Tuning a minibinder against a Bacteroidales glycosyl transferase

The starting design is a 63-residue minibinder that finds no convincing resting place on its target, a glycosyl transferase from Bacteroidales. All structures and binding effects here are computed, reflecting a model's judgment of the interface rather than any measurement.

Target sequence: MKIKETLFYNNLKRCYFRMRAFLIPKRMYAHIKYYVLYHTKLSIDNPQTFDEKIWWLKLHYFNPLMTICTDKYLVRKYVEKCGLRDILNECYASFTSVDDIDIEKLPNEFFLKCNHLSGGNIICTKDNFDKEKIKKIFRPLLRNNFYYYGFEYNYKYIKPQIVIEKVLRPLDGSSLLDYKFMCFAGVPRLLFLDIGACDKDGGHSEHYYRNVYDMRFNLLEIKETRDNFLDDSIQKPKNFDYMIECAKILSKPFPHCRVDLYNVDGKVYFGEITFFHGSGYNHIEPHKADLEIGSWIPLDKSYPIKYGLEEVEKAFLKLTS

Starting binder: MKVVFFKKDDKFYLQLYDDDGKPVKDLLFEIDKESGERMLKFFKKEFGDKVKDRFTVDERLFQ

This is the structural model for those sequences.
């Protein structure tokens, strides 16, 4: 067992990030880390670039609906309220503990994920399900809170759960592509497409490519941290215009978000909503594109006050009424 | 690179220094009193009497 998978290591890591969050003011963390990574200054008080706008939002925009939309289980009610129930993947169950998983009530193949962070994505079958292995993976994740890593406030009050869903597979056996629609004031303007990001076990590959397209599926000369995959064999998916419409509808309340969708042989599935793409560490090239993309994010001052759990619960009740 | 914490005239600061040991001019930050006192208290507790009103902060806190 790798040391990074031990409960002891994960407890130390969790304590370290909480101590860091307690000690270091968030603005100074942002400025210093940005200079360390890119040798350029970040201007949060007069934001212009995409990263500067994301950091401004991280420090000044506290909409409790973001927590609901970040929670991969609760977001389902938001998607329903938007009239998009038909794009929801089938959810079999959710649990607060691995001990509660009853595979007798599940189909032969199922997908495990955490609702409250991006890790722990595992495809299981009844034949290969090892409850003790799953406990070792998920128990540390269920204790973790992603807010303390990047100061993305939308994670702070998510109640951790394990979510069990249907496995999505293209009929031709190809990898499932993740269509990331970058939305600005309710308008989808860019598609980020990751090639090779998902391994056969449902996990995330560290070695993948990212292409940036406009809404007509034209490849753009825009780069962030990943290399571009320049093979022109990548085809516009069937029903692409409907994917754009879904992203438009789902992004409408927010000054900026990323709407992630899947497309299985023309059928659109909801993936997730992300509010602070790359946690504000994207360094988009060329700089002219970085400025243009940043110009699409309004400085929304409607939600200047940090919310608590009560405000999240109240916002969720509005979705159910 | 180094991040240096210091107290001057009852105010608290963080300053980034480049690989040549020179201060990066626009990366000097005044820290609010509560946060500065908290940082000073924490580092005095961890390192005892060796901690002055000026010390290098572990760079891993910014990674």
């Amino acid at each position: 067992m790798k040391i990074k998978e031990t409960l002891f290591y994960n407890n130390l890591k969790r304590c370290y990030f909480r101590m860091r969050a307690f000690l270091i003011p968030k603005r100074m963390y942002a400025h210093i880390k940005y200079y360390v990574l890119y040798h350029t200054k970040l201007s949060i008080d007069n934001p212009q670039t995409f990263d500067e706008k994301i950091w401004w939002l991280k420090l000044h925009y506290f909409n409790p609906l973001m927590t609901i939309c970040t929670d991969k289980y609760l977001v389902r009610k938001y998607v329903e309220k938007c009239g998009l129930r038909d794009i929801l993947n089938e959810c079999y169950a959710s649990f607060t503990s691995v001990d509660d998983i009853d595979i007798e009530k599940l189909p032969n193949e199922f997908f495990l994920k955490c609702n409250h962070l991006s890790g722990g994505n595992i495809i299981c079958t009844k034949d290969n399900f090892d409850k003790e292995k799953i406990k070792k993976i998920f128990r540390p994740l269920l204790r973790n809170n992603f807010y303390y890593y990047g100061f993305e406030y939308n994670y702070k009050y998510i109640k951790p759960q394990i979510v069990i869903e249907k496995v999505l597979r293209p009929l031709d056996g190809s990898s499932l592509l993740d269509y990331k629609f970058m939305c600005f004031a309710g308008v989808p303007r860019l598609l980020f497409l990751d090639i090779g990001a998902c391994d056969k076990d449902g996990g995330h590959s560290e070695h993948y490519y990212r292409n940036v397209y406009d809404m007509r599926f034209n490849l753009l000369e825009i780069k962030e941290t990943r290399d571009n995959f320049l093979d022109d064999s990548i085809q516009k998916p069937k029903n692409f215009d409907y994917m754009i419409e879904c992203a438009k509808i789902l992004s409408k309340p927010f000054p900026h978000c990323r709407v992630d969708l899947y497309n299985v042989d023309g059928k659109v599935y909801f993936g997730e909503i992300t509010f602070f793409h790359g946690s504000g560490y994207n360094h988009i090239e060329p700089h002219k594109a970085d400025l243009e993309i940043g110009s699409w994010i309004p400085l929304d001052k409607s939600y200047p006050i940090k919310y608590g759990l009560e405000e999240v619960e109240k916002a969720f009740l509005k979705l159910t009424s | 690179m180094k991040v240096v914490f210091f107290k001057k005239d009852d105010k608290f600061y963080l300053q980034l220094y480049d690989d040549d040991g020179k201060p990066v001019k626009d990366l000097l930050f005044e820290i609010d009193k509560e946060s500065g006192e908290r940082m000073l208290k924490f580092f005095k507790k961890e390192f005892g009497d060796k901690v002055k009103d000026r010390f290098t902060v572990d760079e891993r806190l910014f990674q």

Each variant is built on the best design so far, called the baseline, and compared with it. Residues belong to the binder unless marked as the target's.

1. R60H and L61V alter the C-terminal tail, where neither original residue has a dependable contact. Predicted binding stays about the same, and the baseline is unchanged. The binder still has no settled position, so little can be learned about either site.

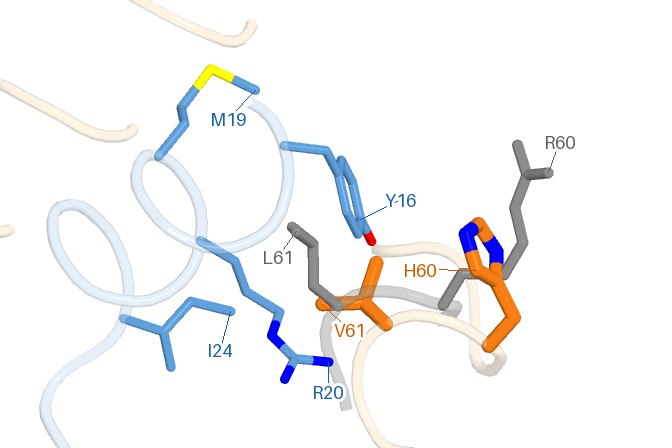
R60H and L61V near target Y16, M19, R20 and I24, with old side chains in gray, new ones in orange and target residues in blue. Here and below, any dashes link polar atoms that lie close in one sampled model; the discussion ignores those that don't recur across predictions.

2. E59V replaces a tail glutamate that also lacks a defined partner. The modelled interaction gets much stronger, and this becomes the baseline. V59 only grazes target V36, too little to explain so large a gain. Removing a charge beside a greasy surface may be what lets the binder settle.

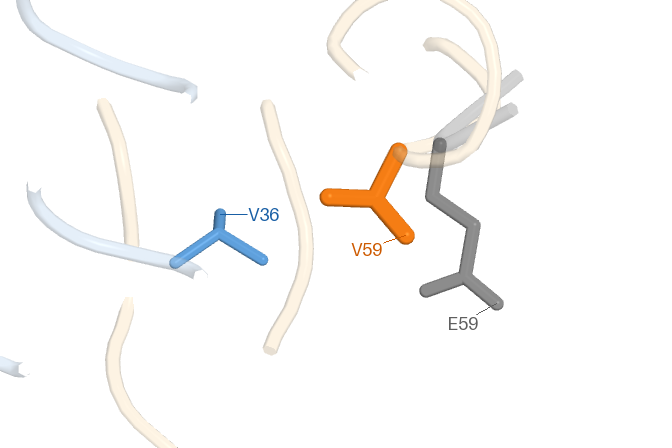
E59V beside target V36.

3. Q63W changes the last residue, which makes backbone hydrogen bonds with target R20 and Y29. The variant is predicted to bind worse and is dropped. Tryptophan keeps the R20 bond and rests against target V36 and L37, but loses the Y29 bond. Its bulky ring may seat the tail less comfortably despite the added packing.

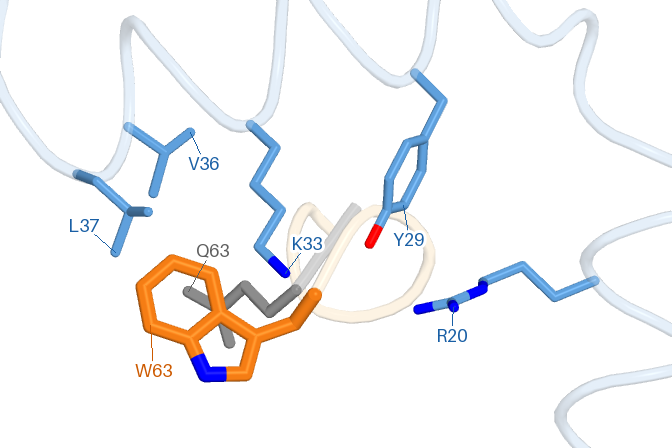
Q63W with target R20, Y29, K33, V36 and L37.

4. D20N, L27M and Q63L come together. D20 has no lasting contact, L27 lies against target Y35, and Q63 bonds to target R20 and Y29. The result is a predicted gain, and all three carry forward. N20 stays clear of the target, while M27 reaches both target H31 and Y35. L63 packs against target V36 and makes a backbone hydrogen bond with target K33, and L61 picks up target R20. Broader nonpolar contact may help, though no substitution is isolated.

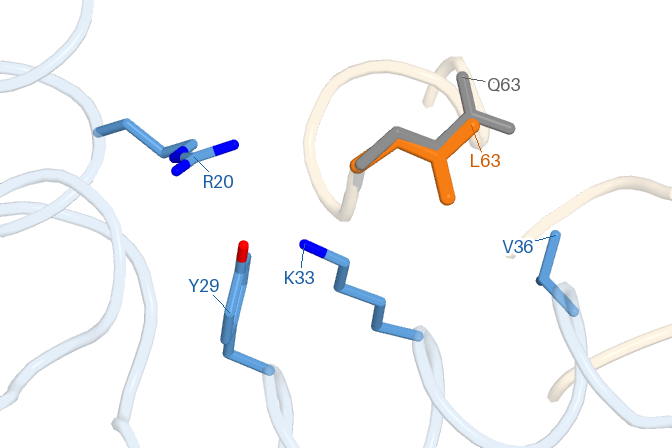
Q63L with target R20, Y29, K33 and V36.

5. Next are L14D, F42L and R60F. Strand residue L14 sits on target M28, helix residue F42 covers target M19 and L23, and R60 brushes target Y16. The modelled interaction weakens, so the baseline stands. D14 keeps M28 and hydrogen-bonds to target H31, L42 trades M19 for target F22, and F60 remains marginal. Burying a carboxylate beside methionine could cost more than a hydrogen bond repays, but the smaller side chain at 42 may also contribute.

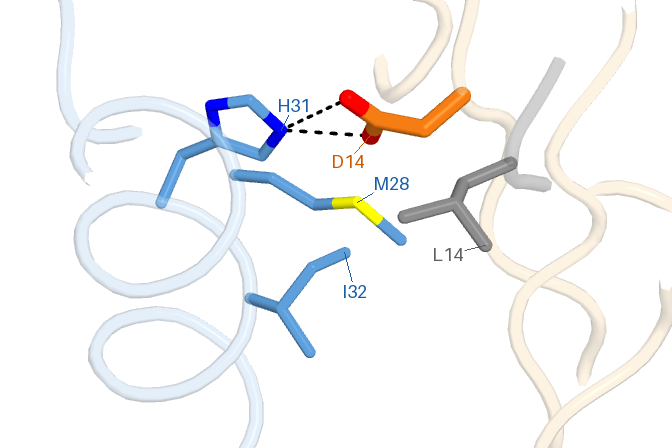
L14D with target M28, H31 and I32.

6. S35N and R38H both fall in the binder's helix. S35 skims target P25, while R38 lies against target F22 and hydrogen-bonds to its backbone. The predicted loss is large, and the pair is discarded. N35 stays peripheral, and H38 makes only glancing contact with target F22 and L23. Histidine probably lacks the reach for arginine's hydrogen bond, making it the likelier cause.

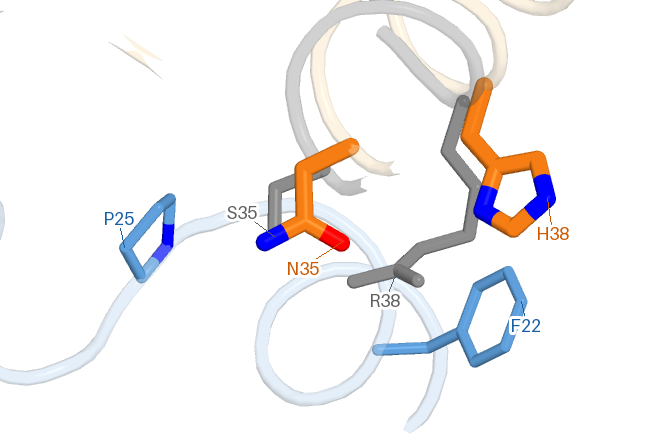
S35N and R38H near target F22 and P25.

7. F62Y adds a hydroxyl to a ring nestled among target I24, M28 and I32. This variant is predicted to bind much worse and is not kept. Tyrosine retains I24 and I32 but exchanges M28 for target Y29, and neighboring L61 stops packing on target Y16 and R20. The likely problem is a polar group in a nonpolar hollow, where it sheds water without finding a good partner.

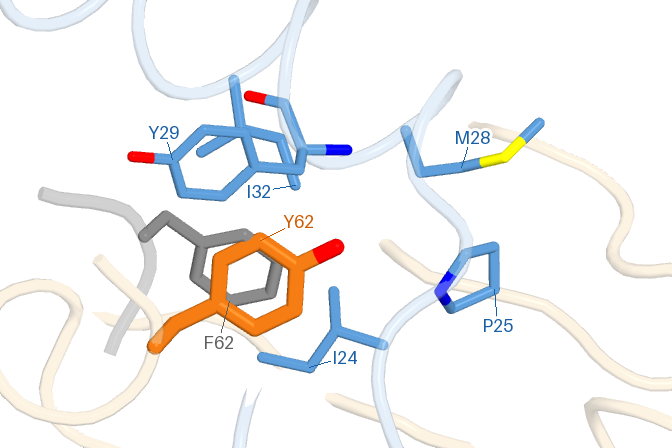
F62Y among target I24, P25, M28, Y29 and I32.

8. F29L and F62L swap two rings for leucines. F29 contacts target M28 and H31, and F62 contacts target I24, M28 and I32. Predicted binding is essentially level, leaving the baseline in place. L29 keeps its partners and adds I32, while L62 touches the target only lightly. Gains elsewhere, including I31 on target M28, may compensate. L61 again loses its packing on target Y16 and R20, which points to the hydroxyl itself as the trouble in variant 7.

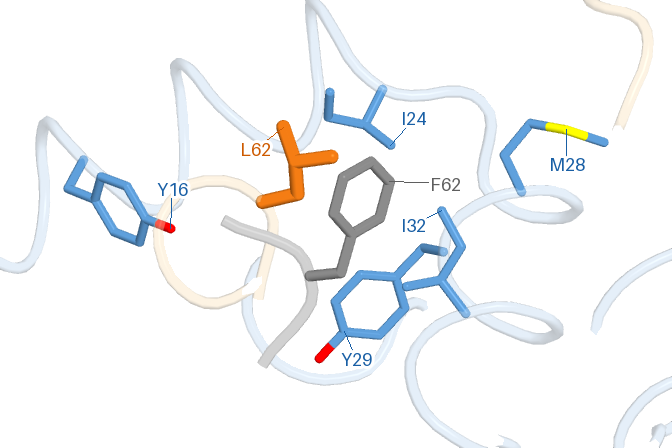
F62L with target Y16, I24, M28, Y29 and I32.

9. F47K and V51P change a helix residue and a loop residue, neither in regular contact with the target. The modelled interaction gets stronger, and both join the baseline. The new residues also stay off the interface, although L63 now packs against target K33. The contacts do not really explain the gain. Proline might stiffen the loop, or lysine might suit its surroundings better.

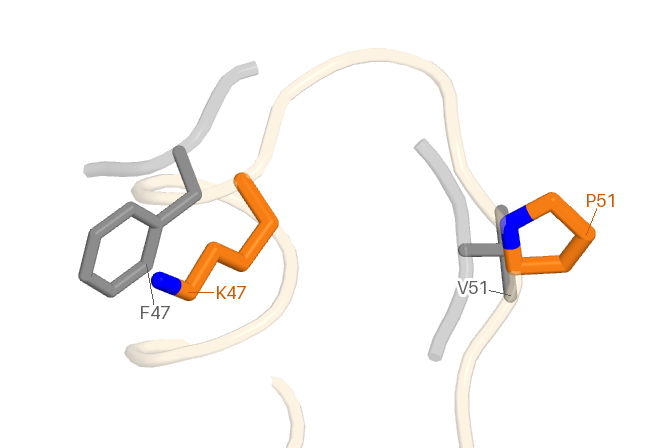
F47K and V51P, with no target residue close enough to show.

10. D9G removes a loop side chain that has no persistent partner on the target. There is no clear predicted change, and D9 stays. Glycine makes no steady contact either, so this position seems to matter little.

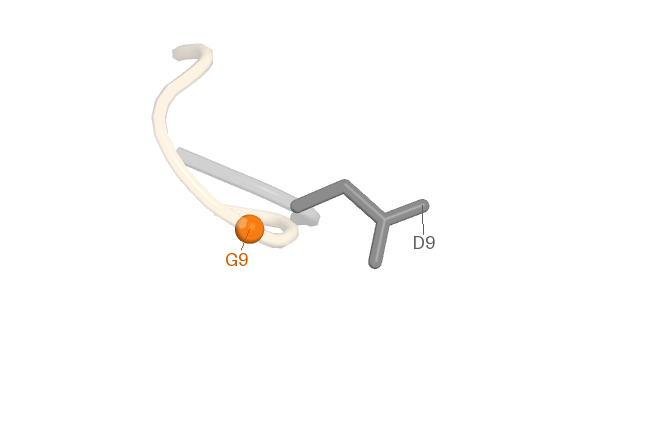
D9G, with no target residue nearby.

11. N20D and L63Q restore two starting residues. N20 is off the interface, while L63 packs on target K33 and V36 and has a backbone bond to K33. The variant is predicted to bind about as well, and the baseline holds. D20 remains unengaged, and Q63 makes a backbone bond with target Y29 instead. This hints that M27 drove the gain in variant 4, though the background has since changed.

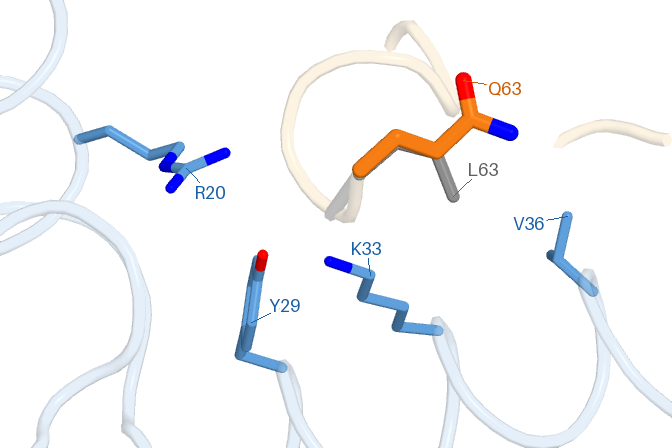
L63Q with target R20, Y29, K33 and V36.

12. M1R, R60H and L63I alter both ends of the binder. M1 spans target Y35, V36 and H39, R60 grazes target Y16, and L63 engages target K33 and V36. They bring a predicted loss and are set aside. R1 keeps only V36, and H60 stays marginal. I63 adds packing on target Y29 and I32, and its backbone bond moves to target R20. Losing methionine's nonpolar coverage is a plausible cause, but not an isolated one.

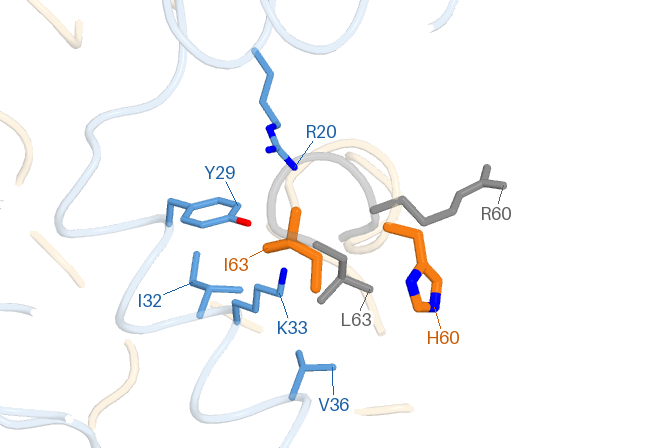
R60H and L63I near target R20, Y29, I32, K33 and V36.

13. V59L enlarges a residue that lightly touches target I32 and V36. The modelled interaction is about as strong as before, so valine stays. Leucine makes the same faint contacts, supporting the idea that shedding glutamate mattered more than the exact shape of its replacement.

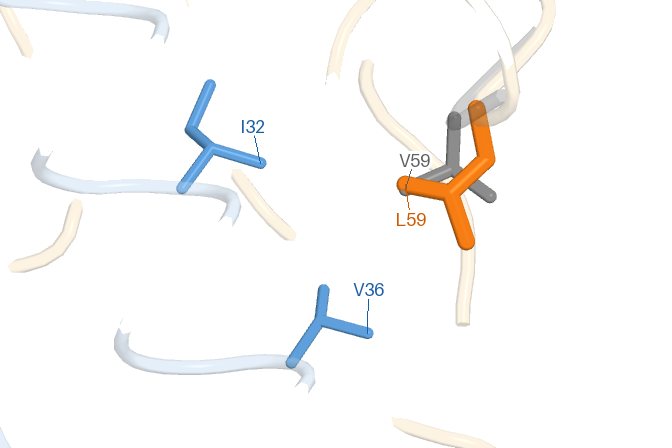
V59L beside target I32 and V36.

14. D26W, M27W and R38Y introduce three aromatic side chains. D26 is just within reach of target K41, M27 lies on target H31 and Y35, and R38 holds target F22. Predicted binding falls sharply, and none is retained. The binder no longer has a reliable placement, so there are no new contacts to read. Crowding by adjacent tryptophans and loss of the arginine are both possible causes.

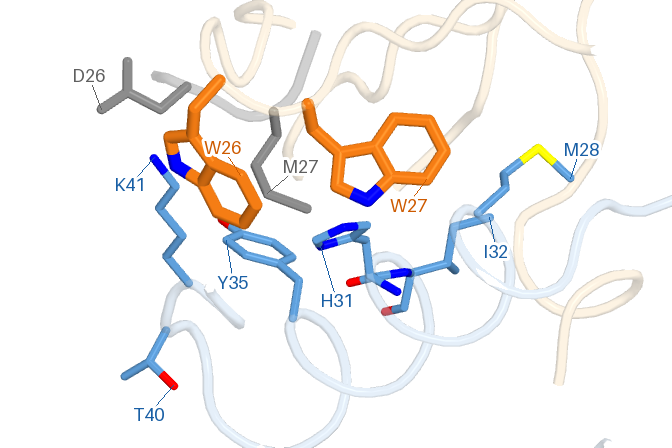
D26W and M27W near target M28, H31, I32, Y35 and K41.

15. V24I adds one carbon to a loop residue resting on target Y35. The prediction hardly moves, and the baseline keeps valine. Isoleucine meets the same ring, so the extra carbon apparently finds nothing useful to fill.

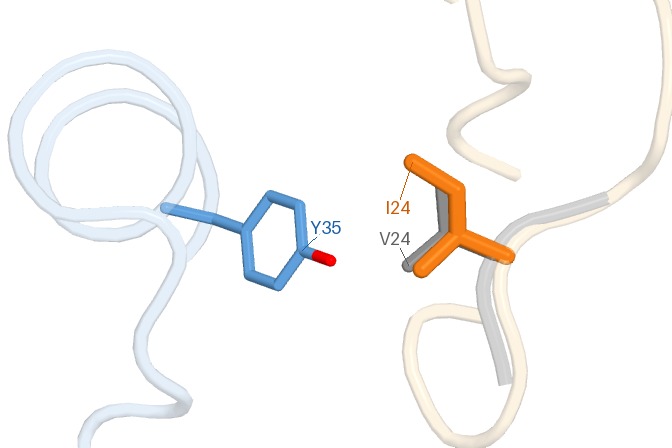
V24I against target Y35.

16. M39L, R60L and L63S are combined. Helix residue M39 packs against target L23, R60 skims target Y16, and L63 sits on target K33 and V36. The modelled interaction becomes far weaker, and the baseline is kept. L39 still meets L23, and L60 and S63 form backbone bonds with target Y16 and R20, respectively. Serine gives up leucine's packing, but so did glutamine without a penalty in variant 11. The changes at 39 or 60 may therefore contribute.

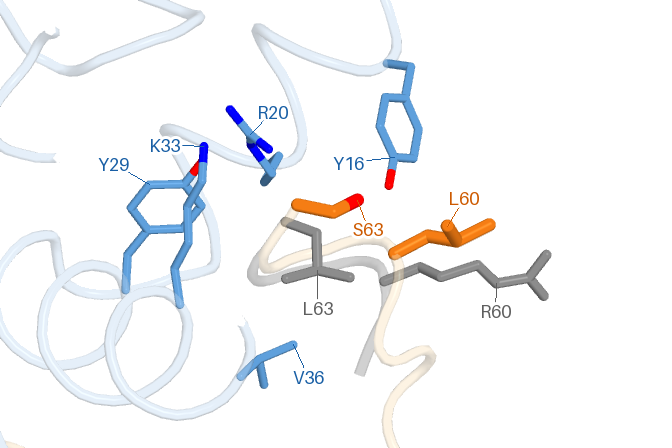
R60L and L63S near target Y16, R20, Y29, K33 and V36.

17. M39I tests the residue on target L23 alone. It is predicted to bind worse, so methionine stays. Isoleucine still contacts L23, but the distant L63 loses its backbone bond to target K33. A branched side chain may fit less well than flexible methionine and nudge the whole binder, which would also be consistent with variant 16.

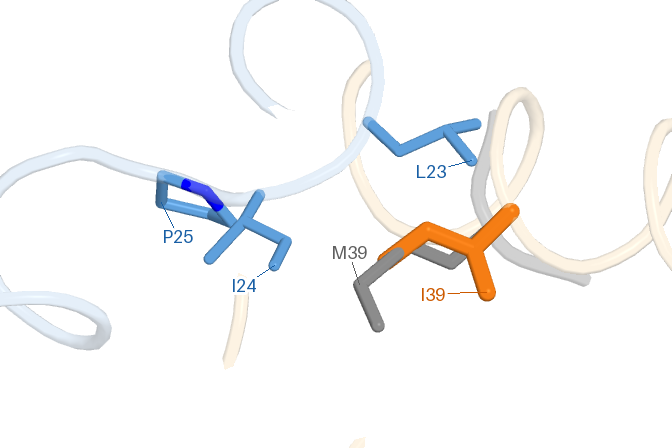
M39I with target L23, I24 and P25.

The best design is variant 9, carrying D20N, L27M, F47K, V51P, E59V and Q63L. It has a confidently modelled interface and is predicted to bind far better than the start.

Final binder: MKVVFFKKDDKFYLQLYDDNGKPVKDMLFEIDKESGERMLKFFKKEKGDKPKDRFTVDVRLFL

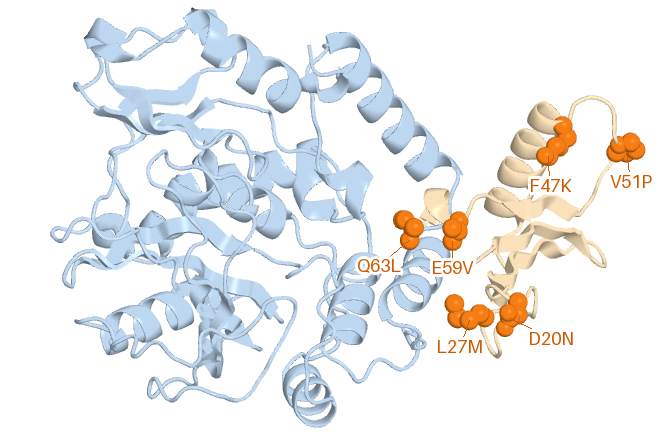
The final complex, with the target in pale blue, the binder in pale orange and side chains that differ from the start as orange spheres.

On this target, the predictions favor nonpolar coverage of the largely helical stretch from target Y16 to H39. Binder V3, L14, F29, I31 and F62 gather around target M28 and I32, while M1, L16, V24 and M27 surround target Y35. R38, M39 and F42 cover target M19, F22 and L23, and L61 meets target Y16, R20 and I24.

The clearest preferences are valine or leucine over glutamate at 59, phenylalanine over tyrosine at 62, and methionine over isoleucine at 39. Position 63 accepts leucine or glutamine but disfavors tryptophan. Evidence from combined substitutions also favors keeping arginine at 38 for its hydrogen bond, methionine at 1 and 27, and the K47 and P51 pair away from the interface. The predictions argue against putting charges or hydroxyls into the greasy patch, or adding bulky rings along its edge.